User: The site on this flavin reductase from Thermoprotei features a proline at the end of a loop, followed directly by another that starts a helix. Here are the target and a starting minibinder.

Target: MELADIFRDVMRRYPTGVTVVTSYLEGAPSGLTVNSFTSISIKPPTIGVFITTGSTGYRAIRSTGLYAVNILKHDQDWIAKRFSLDPPGKRFIDLRWFRSRVLGLPVISDSLAYIEAKVVSEIDIADHTLFVGEVVSAEILNDAEPLVYHMRTYKKV

Starting binder: QNEYYSLDMLGYFEVTPEALAEAIMGYTGSDDEELYERAKELVEEKLSKEEEGEDGEYIVNQADADKIMLEVLEELR

Co-folded model of the target and the binder:
Amino acid sequence: MELADIFRDVMRRYPTGVTVVTSYLEGAPSGLTVNSFTSISIKPPTIGVFITTGSTGYRAIRSTGLYAVNILKHDQDWIAKRFSLDPPGKRFIDLRWFRSRVLGLPVISDSLAYIEAKVVSEIDIADHTLFVGEVVSAEILNDAEPLVYHMRTYKKV
Amino acid sequence: QNEYYSLDMLGYFEVTPEALAEAIMGYTGSDDEELYERAKELVEEKLSKEEEGEDGEYIVNQADADKIMLEVLEELR
Repeated sequence: MELADIFRDVMRRYPTGVTVVTSYLEGAPSGLTVNSFTSISIKPPTIGVFITTGSTGYRAIRSTGLYAVNILKHDQDWIAKRFSLDPPGKRFIDLRWFRSRVLGLPVISDSLAYIEAKVVSEIDIADHTLFVGEVVSAEILNDAEPLVYHMRTYKKV
Repeated sequence: QNEYYSLDMLGYFEVTPEALAEAIMGYTGSDDEELYERAKELVEEKLSKEEEGEDGEYIVNQADADKIMLEVLEELR
């Protein structure tokens, strides 16, 4: 088995939460499904997301210097699917969303929680860019169970 | 339709031409069979340049997926 094949097989066994990372591109709401999200520090509150370099999500975050992380709940696998492979530009159609309290970023209604951040560093690593964000606000919207991704399947806890 | 949404790490997808064409049709709002077949042909042509996965799937990153979707939409007119 080639290294890339076994690496993908190994990573499939690692369960993750599911997020939609949102910003604006040319004045329109932009978003993409991401599981490559992590907290970095409490002091100051700092997060990071890995975004494919050159993607529409990359261009949006780079142009605004801002992003929100929308943590999805167990019954939002349909949102995760929409924001992964639906063509950019219509992902927000017939979706309930609102502007975040501090930065005015798109927030997916009825998500588990959201975090808004200002980009403080960009680091290119292979075919991705790490956007390090300093957290300016965070809010819990629901007490529901999270959406989990594991073995190429959406699951709940 | 399928397991085309793969978050193995950092936004890679395993996708069939059928799944991608269906996503394009959803975007256009059309259920025209001739348009679907045209979209699928264009998607197959573009995916043929990507790494093959299992069961007729292709492995694409987010940037290439975005590019393929937008190029096909432009070519469908």

What are your judgments based on?

Advisor: Every structure and outcome here is computed, and none is measured. Each step is compared with the incumbent, the best design so far. The starting binder has no reliable predicted position on the target.

User: Is binding predicted to be better or worse with aspartate in place of the binder's Glu3, alanine in place of Asp66 and phenylalanine in place of Met69?

Advisor: Worse, apparently. The variant finds no dependable position either, so contacts cannot explain why.

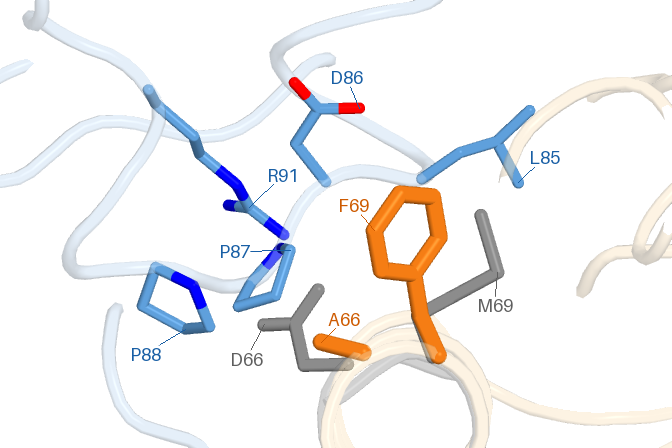
Positions 66 and 69 near target Leu85, Pro87 and Arg91, with the old binder overlaid on the new pose, old side chains gray, new ones orange and target residues blue. Here and below, any dashes link polar atoms that lie close in one sampled model; the text follows the consensus of the predictions, so the two can differ.

User: Is asparagine in place of Met69 alone, in the third helix, bad news for predicted binding?

Advisor: No, binding is expected to rise, and this becomes the incumbent. The binder now settles, with Asn69 touching target Pro87 and hydrogen-bonding to the backbone of target Leu85. A shorter side chain may let the helix approach.

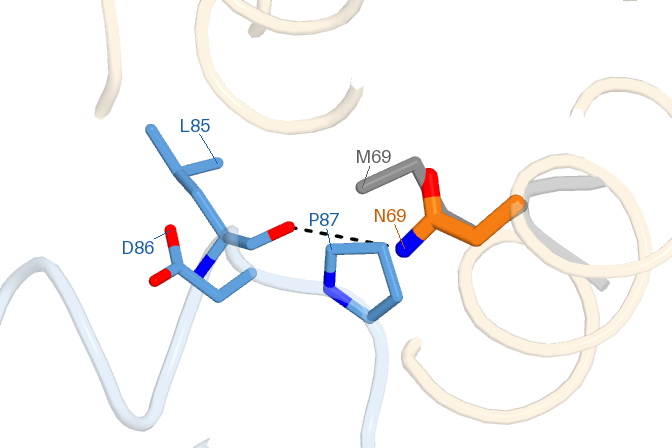
Asparagine in place of Met69, beside target Leu85, Asp86 and Pro87.

User: The binder's loop residue Met9 rests on target Met11 and Arg12. Does valine in its place hold the target more firmly?

Advisor: About as firmly, by prediction, so Met9 stays. Valine only grazes target Asn35, but binder Asn61 gains a hydrogen bond to target Asp127, perhaps compensating.

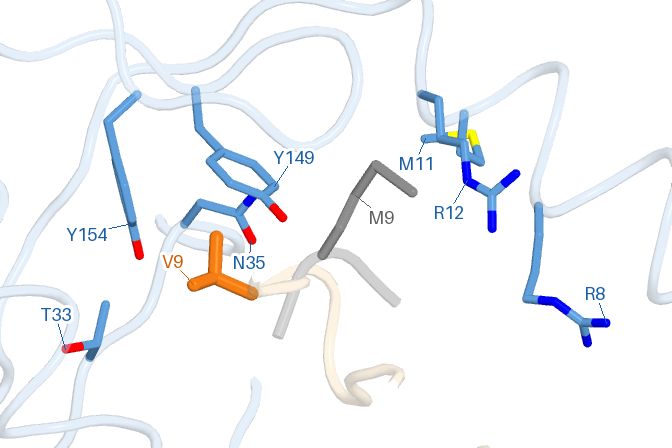
Valine in place of Met9, near target Met11, Arg12 and Asn35.

User: What affinity change is expected from leucine in place of Phe13, a strand residue against target Ser84, plus alanine in place of Asn69?

Advisor: A large increase, and both carry forward. Leu13 brushes target Ser84 and Leu85, while Ala69 keeps the Pro87 contact without the hydrogen bond. Binder Tyr27 now hydrogen-bonds to target Asp86. Smaller side chains may seat the binder better, though this step cannot divide the credit.

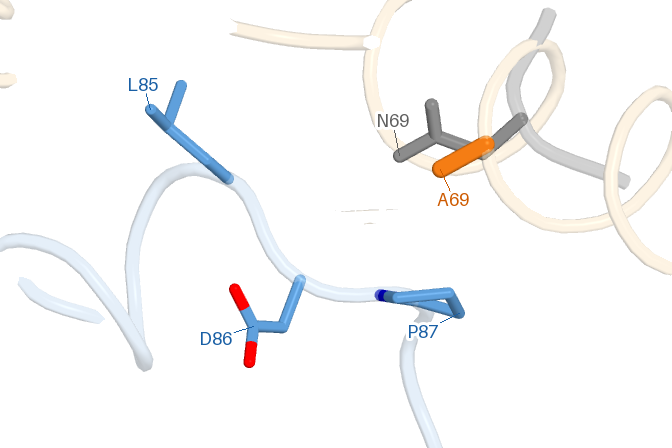
Alanine in place of Asn69, beside target Leu85, Asp86 and Pro87.

User: Binder Leu7 contacts target Thr33 and Tyr149, and Met9 touches target Met11. Better or worse with tyrosine in place of Leu7 and glutamine in place of Met9?

Advisor: Better, the prediction says, and both are kept. Tyr7 only skims target Asn35 and Ser36. Gln9 lies against target Met11 and Thr16, and its backbone hydrogen-bonds to Asn35, which may help anchor the loop.

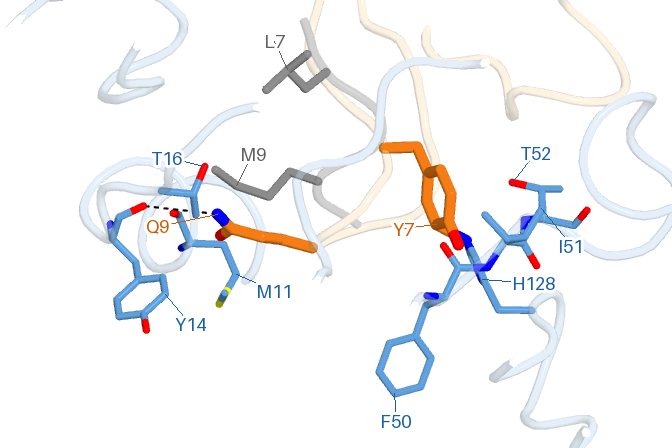
Tyrosine in place of Leu7 and glutamine in place of Met9, near target Met11 and Thr16, with the old binder overlaid on the new pose.

User: Binder Glu14 forms salt bridges with target Arg12 and Arg152, and Leu73 leans on target Pro87 and Lys90. Does binding suffer with lysine in place of Glu14 and glycine in place of Leu73?

Advisor: Yes, severely in the model, which no longer places the binder reliably. Lysine could repel the arginines, while glycine removes packing and may loosen the helix.

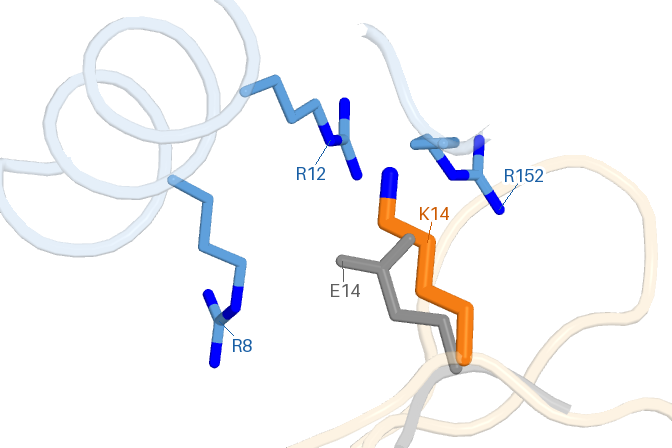
Lysine in place of Glu14, overlaid on the earlier pose near target Arg8, Arg12 and Arg152.

User: Take arginine in place of Glu3, which has no lasting contact, phenylalanine in place of Leu13, and proline in place of Glu57, which pairs with target Arg152. Is the hold firmer?

Advisor: It is predicted to be less firm. Phe13 lies against target Ser84 and Leu85, but neither Arg3 nor Pro57 engages steadily. The lost salt bridge is one plausible cause.

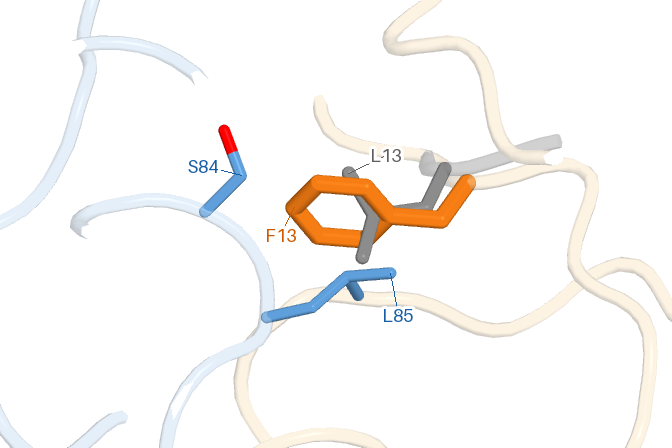
Phenylalanine in place of Leu13, beside target Ser84 and Leu85.

User: What is expected from phenylalanine in place of the lightly touching Tyr7, with lysine again in place of the salt-bridging Glu14?

Advisor: A large drop in predicted affinity. Phe7 meets target Arg12 and Tyr149, while Lys14 brings positive charge close to target Arg12 and Arg152. Repulsion would fit both lysine variants, though neither isolates it.

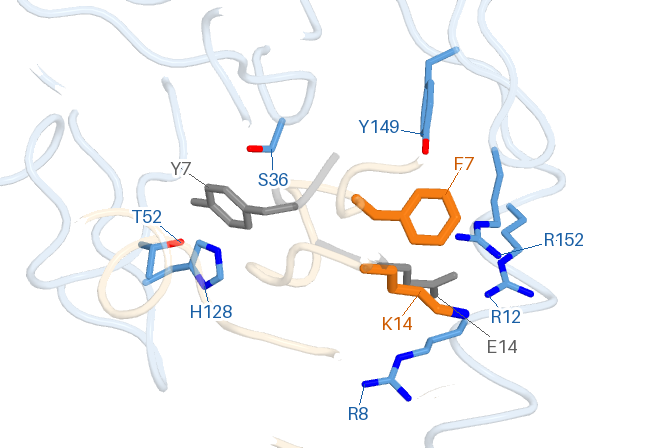
Phenylalanine in place of Tyr7 and lysine in place of Glu14, near target Arg12, Tyr149 and Arg152.

User: Binder Tyr27, in the first helix, bonds to target Asp86 and covers Pro87, Lys90 and Ile93. Binder Asp66 engages target Thr56, Pro88 and Arg91. Better or worse with leucine in place of Tyr27 and glutamate in place of Asp66?

Advisor: Much worse, as modelled. Leu27 retains only Pro87. Glu66 bonds to target Thr56 but misses Pro88 and Arg91. Losing tyrosine's broad ring and hydroxyl probably contributes.

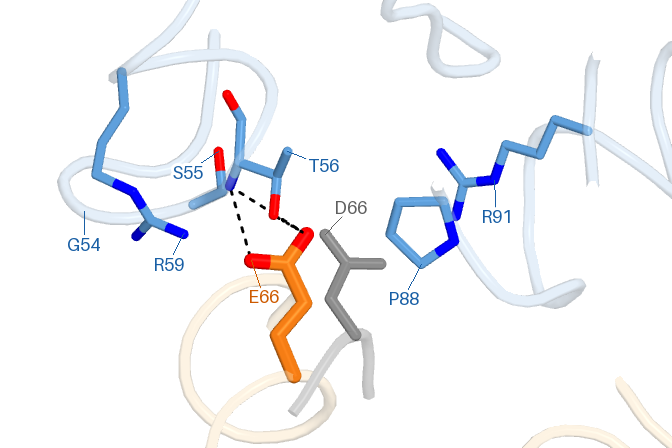
Glutamate in place of Asp66, near target Thr56, Pro88 and Arg91.

User: Ala69 sits against target Pro87. Is asparagine in its place, with nothing else changed, bad news?

Advisor: Yes, predicted binding falls sharply. Asn69 still touches Pro87, but its earlier hydrogen bond does not return. The spot seems to suit a small nonpolar group, so asparagine's earlier success may mainly reflect being shorter than methionine.

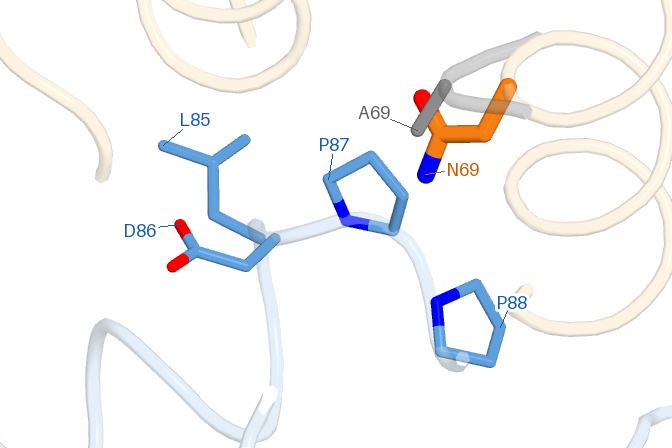
Asparagine in place of Ala69, beside target Leu85, Pro87 and Pro88.

User: Binder Tyr12 hydrogen-bonds to target Asp127. Is the hold firmer with phenylalanine in place of Tyr12, tryptophan in place of Tyr27 and aspartate in place of Ala69?

Advisor: Far less firm, by prediction. Phe12 lacks the hydroxyl for that bond and touches target Arg8 instead. Trp27 preserves tyrosine's contacts and adds target Arg82, while Asp69 puts charge against Pro87. Positions 12 and 69 are the likelier culprits.

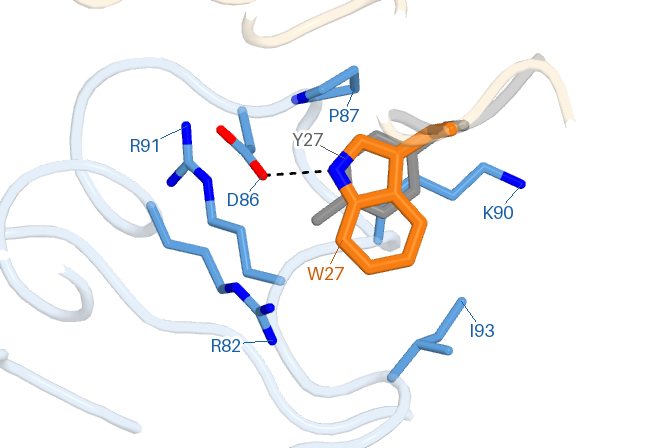
Tryptophan in place of Tyr27, near target Arg82, Asp86, Pro87 and Ile93.

User: Binder Ser6, in the first strand, touches target Tyr149. What affinity change is expected from phenylalanine in its place?

Advisor: None to speak of, so serine stays. The ring reaches target Val18, Thr33, Asn35, Tyr149 and Tyr154, yet the added contact brings no predicted gain, for reasons that are unclear.

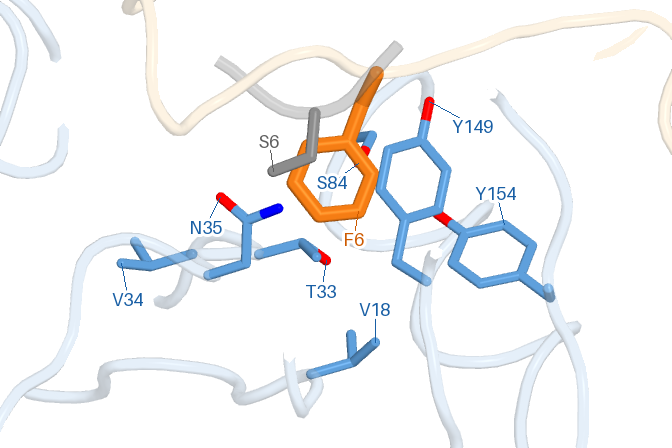
Phenylalanine in place of Ser6, among target Val18, Thr33, Tyr149 and Tyr154.

User: Better or worse with arginine in place of Glu3, glutamine in place of Val15, which grazes target Leu85, and threonine in place of Asp66, the partner of target Arg91?

Advisor: Far worse in the prediction, with no trustworthy placement left. Threonine cannot form that salt bridge, though the other replacements may share the blame.

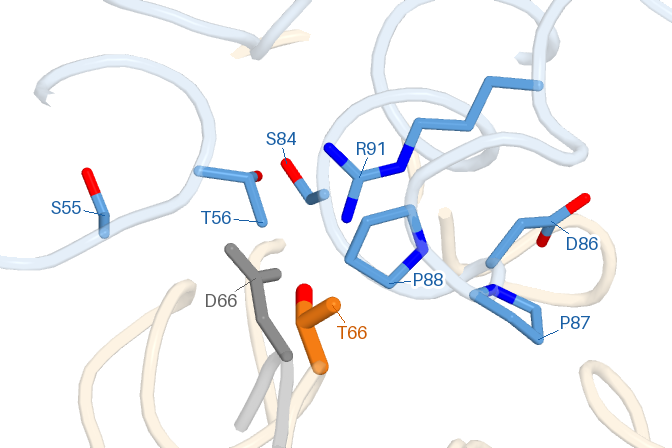
Threonine in place of Asp66, overlaid on the earlier pose near target Thr56, Pro88 and Arg91.

User: Binder Gln9 bonds to target Asn35, and Gln62 to the backbone of target Ser84. Does binding suffer with leucine in place of Gln9, threonine in place of Gln62 and arginine in place of Asp66?

Advisor: Yes, a steep fall is predicted, and the binder's position becomes uncertain. Arg66 could repel target Arg91, and threonine may be too short to reach Ser84.

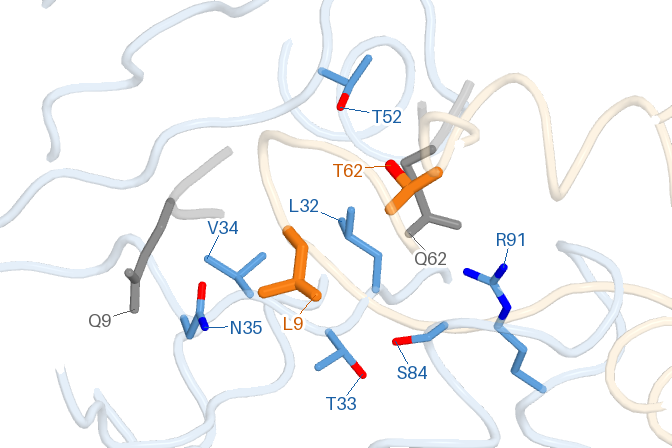
Leucine in place of Gln9 and threonine in place of Gln62, overlaid on the earlier pose near target Asn35 and Ser84.

User: Binder Leu10 touches target Phe7 and Arg8, Glu14 pairs with the arginines, and Leu70 touches target Pro88. Is the hold firmer with aspartate in place of Leu10, tryptophan in place of Glu14 and glutamate in place of Leu70?

Advisor: Yes, it is modelled as firmer, and all are kept. Asp10 forms a salt bridge with target Arg8, Trp14 lies against Arg8 and Arg152, and Glu70 still touches Pro88. Aromatic rings can associate favorably with arginine, which may explain why position 14 can give up its charge.

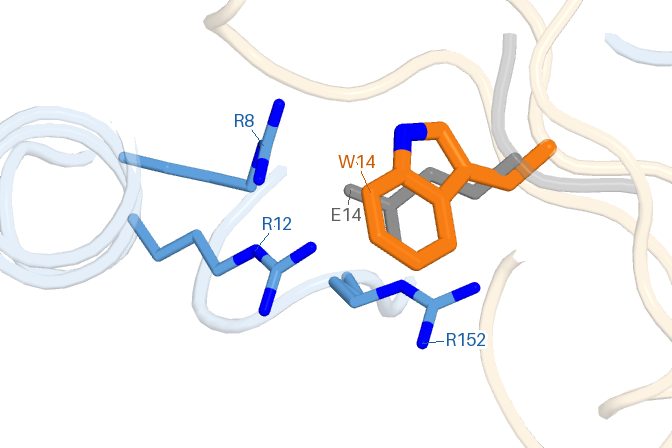
Tryptophan in place of Glu14, beside target Arg8, Arg12 and Arg152.

User: What is expected from phenylalanine in place of that Asp10, tyrosine in place of Trp14 and glutamate in place of Asp66, still paired with target Arg91?

Advisor: An increase in predicted affinity, and all carry forward. Phe10 trades its salt bridge for contact with target Phe7 and Met11 and a backbone hydrogen bond to His128. Binder Tyr14 hydrogen-bonds to target Arg12 and rests on Arg152. Glu66 keeps Thr56, Pro88 and Arg91 this time, suggesting that losing Tyr27 was the earlier problem.

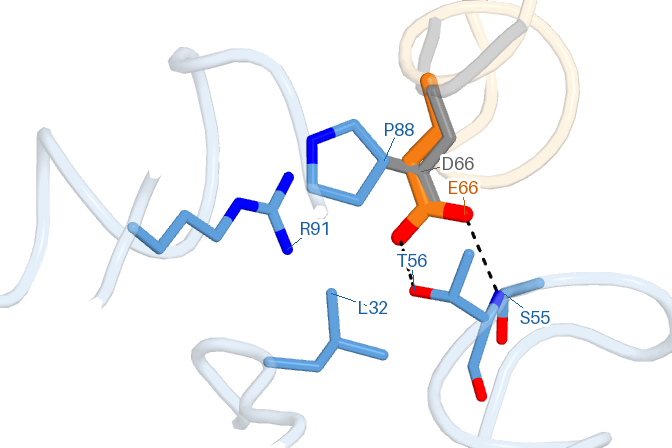
Glutamate in place of Asp66, near target Ser55, Thr56, Pro88 and Arg91.

User: Which design comes out best, and what does this target want?

Advisor: That last variant, with a confidently modelled interface and far better predicted binding than the start.

Final binder: QNEYYSYDQFGYLYVTPEALAEAIMGYTGSDDEELYERAKELVEEKLSKEEEGEDGEYIVNQADAEKIAEEVLEELR

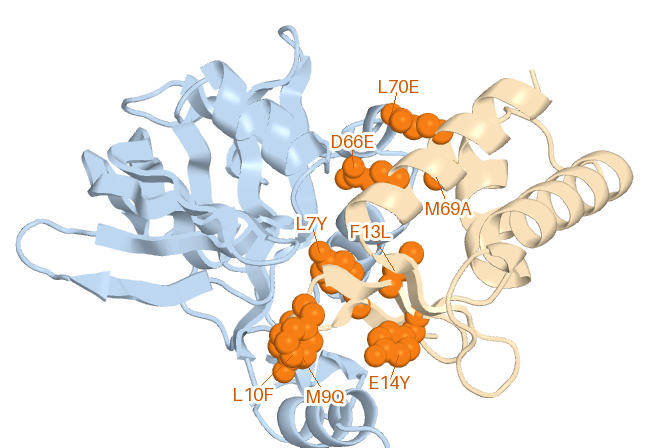
The final complex, with the target pale blue, the binder pale orange and side chains that differ from the start as orange spheres.

The predictions favor a close fit around target Leu85 to Pro88: a small alanine at binder position 69, leucine at 73, and tyrosine at 27 to bond with target Asp86. They favor an acid at 66 for target Arg91 and Thr56, and glutamine at 62 for the Ser84 backbone.

Along the binder's strands and loops, they favor tyrosines at 7 and 12 to bond with target Thr33 and Asp127, glutamine at 9, phenylalanine at 10 against target Phe7 and Met11, and leucine at 13. The target's arginines appear to suit an aromatic residue at 14 and an acid at 57.

They argue against positive charge at 14 or 66, larger polar groups at 69, and removing the hydrogen-bonding groups at 12 or 27. The preference for alanine over asparagine at 69 is isolated directly, while most others are inferred from combined replacements.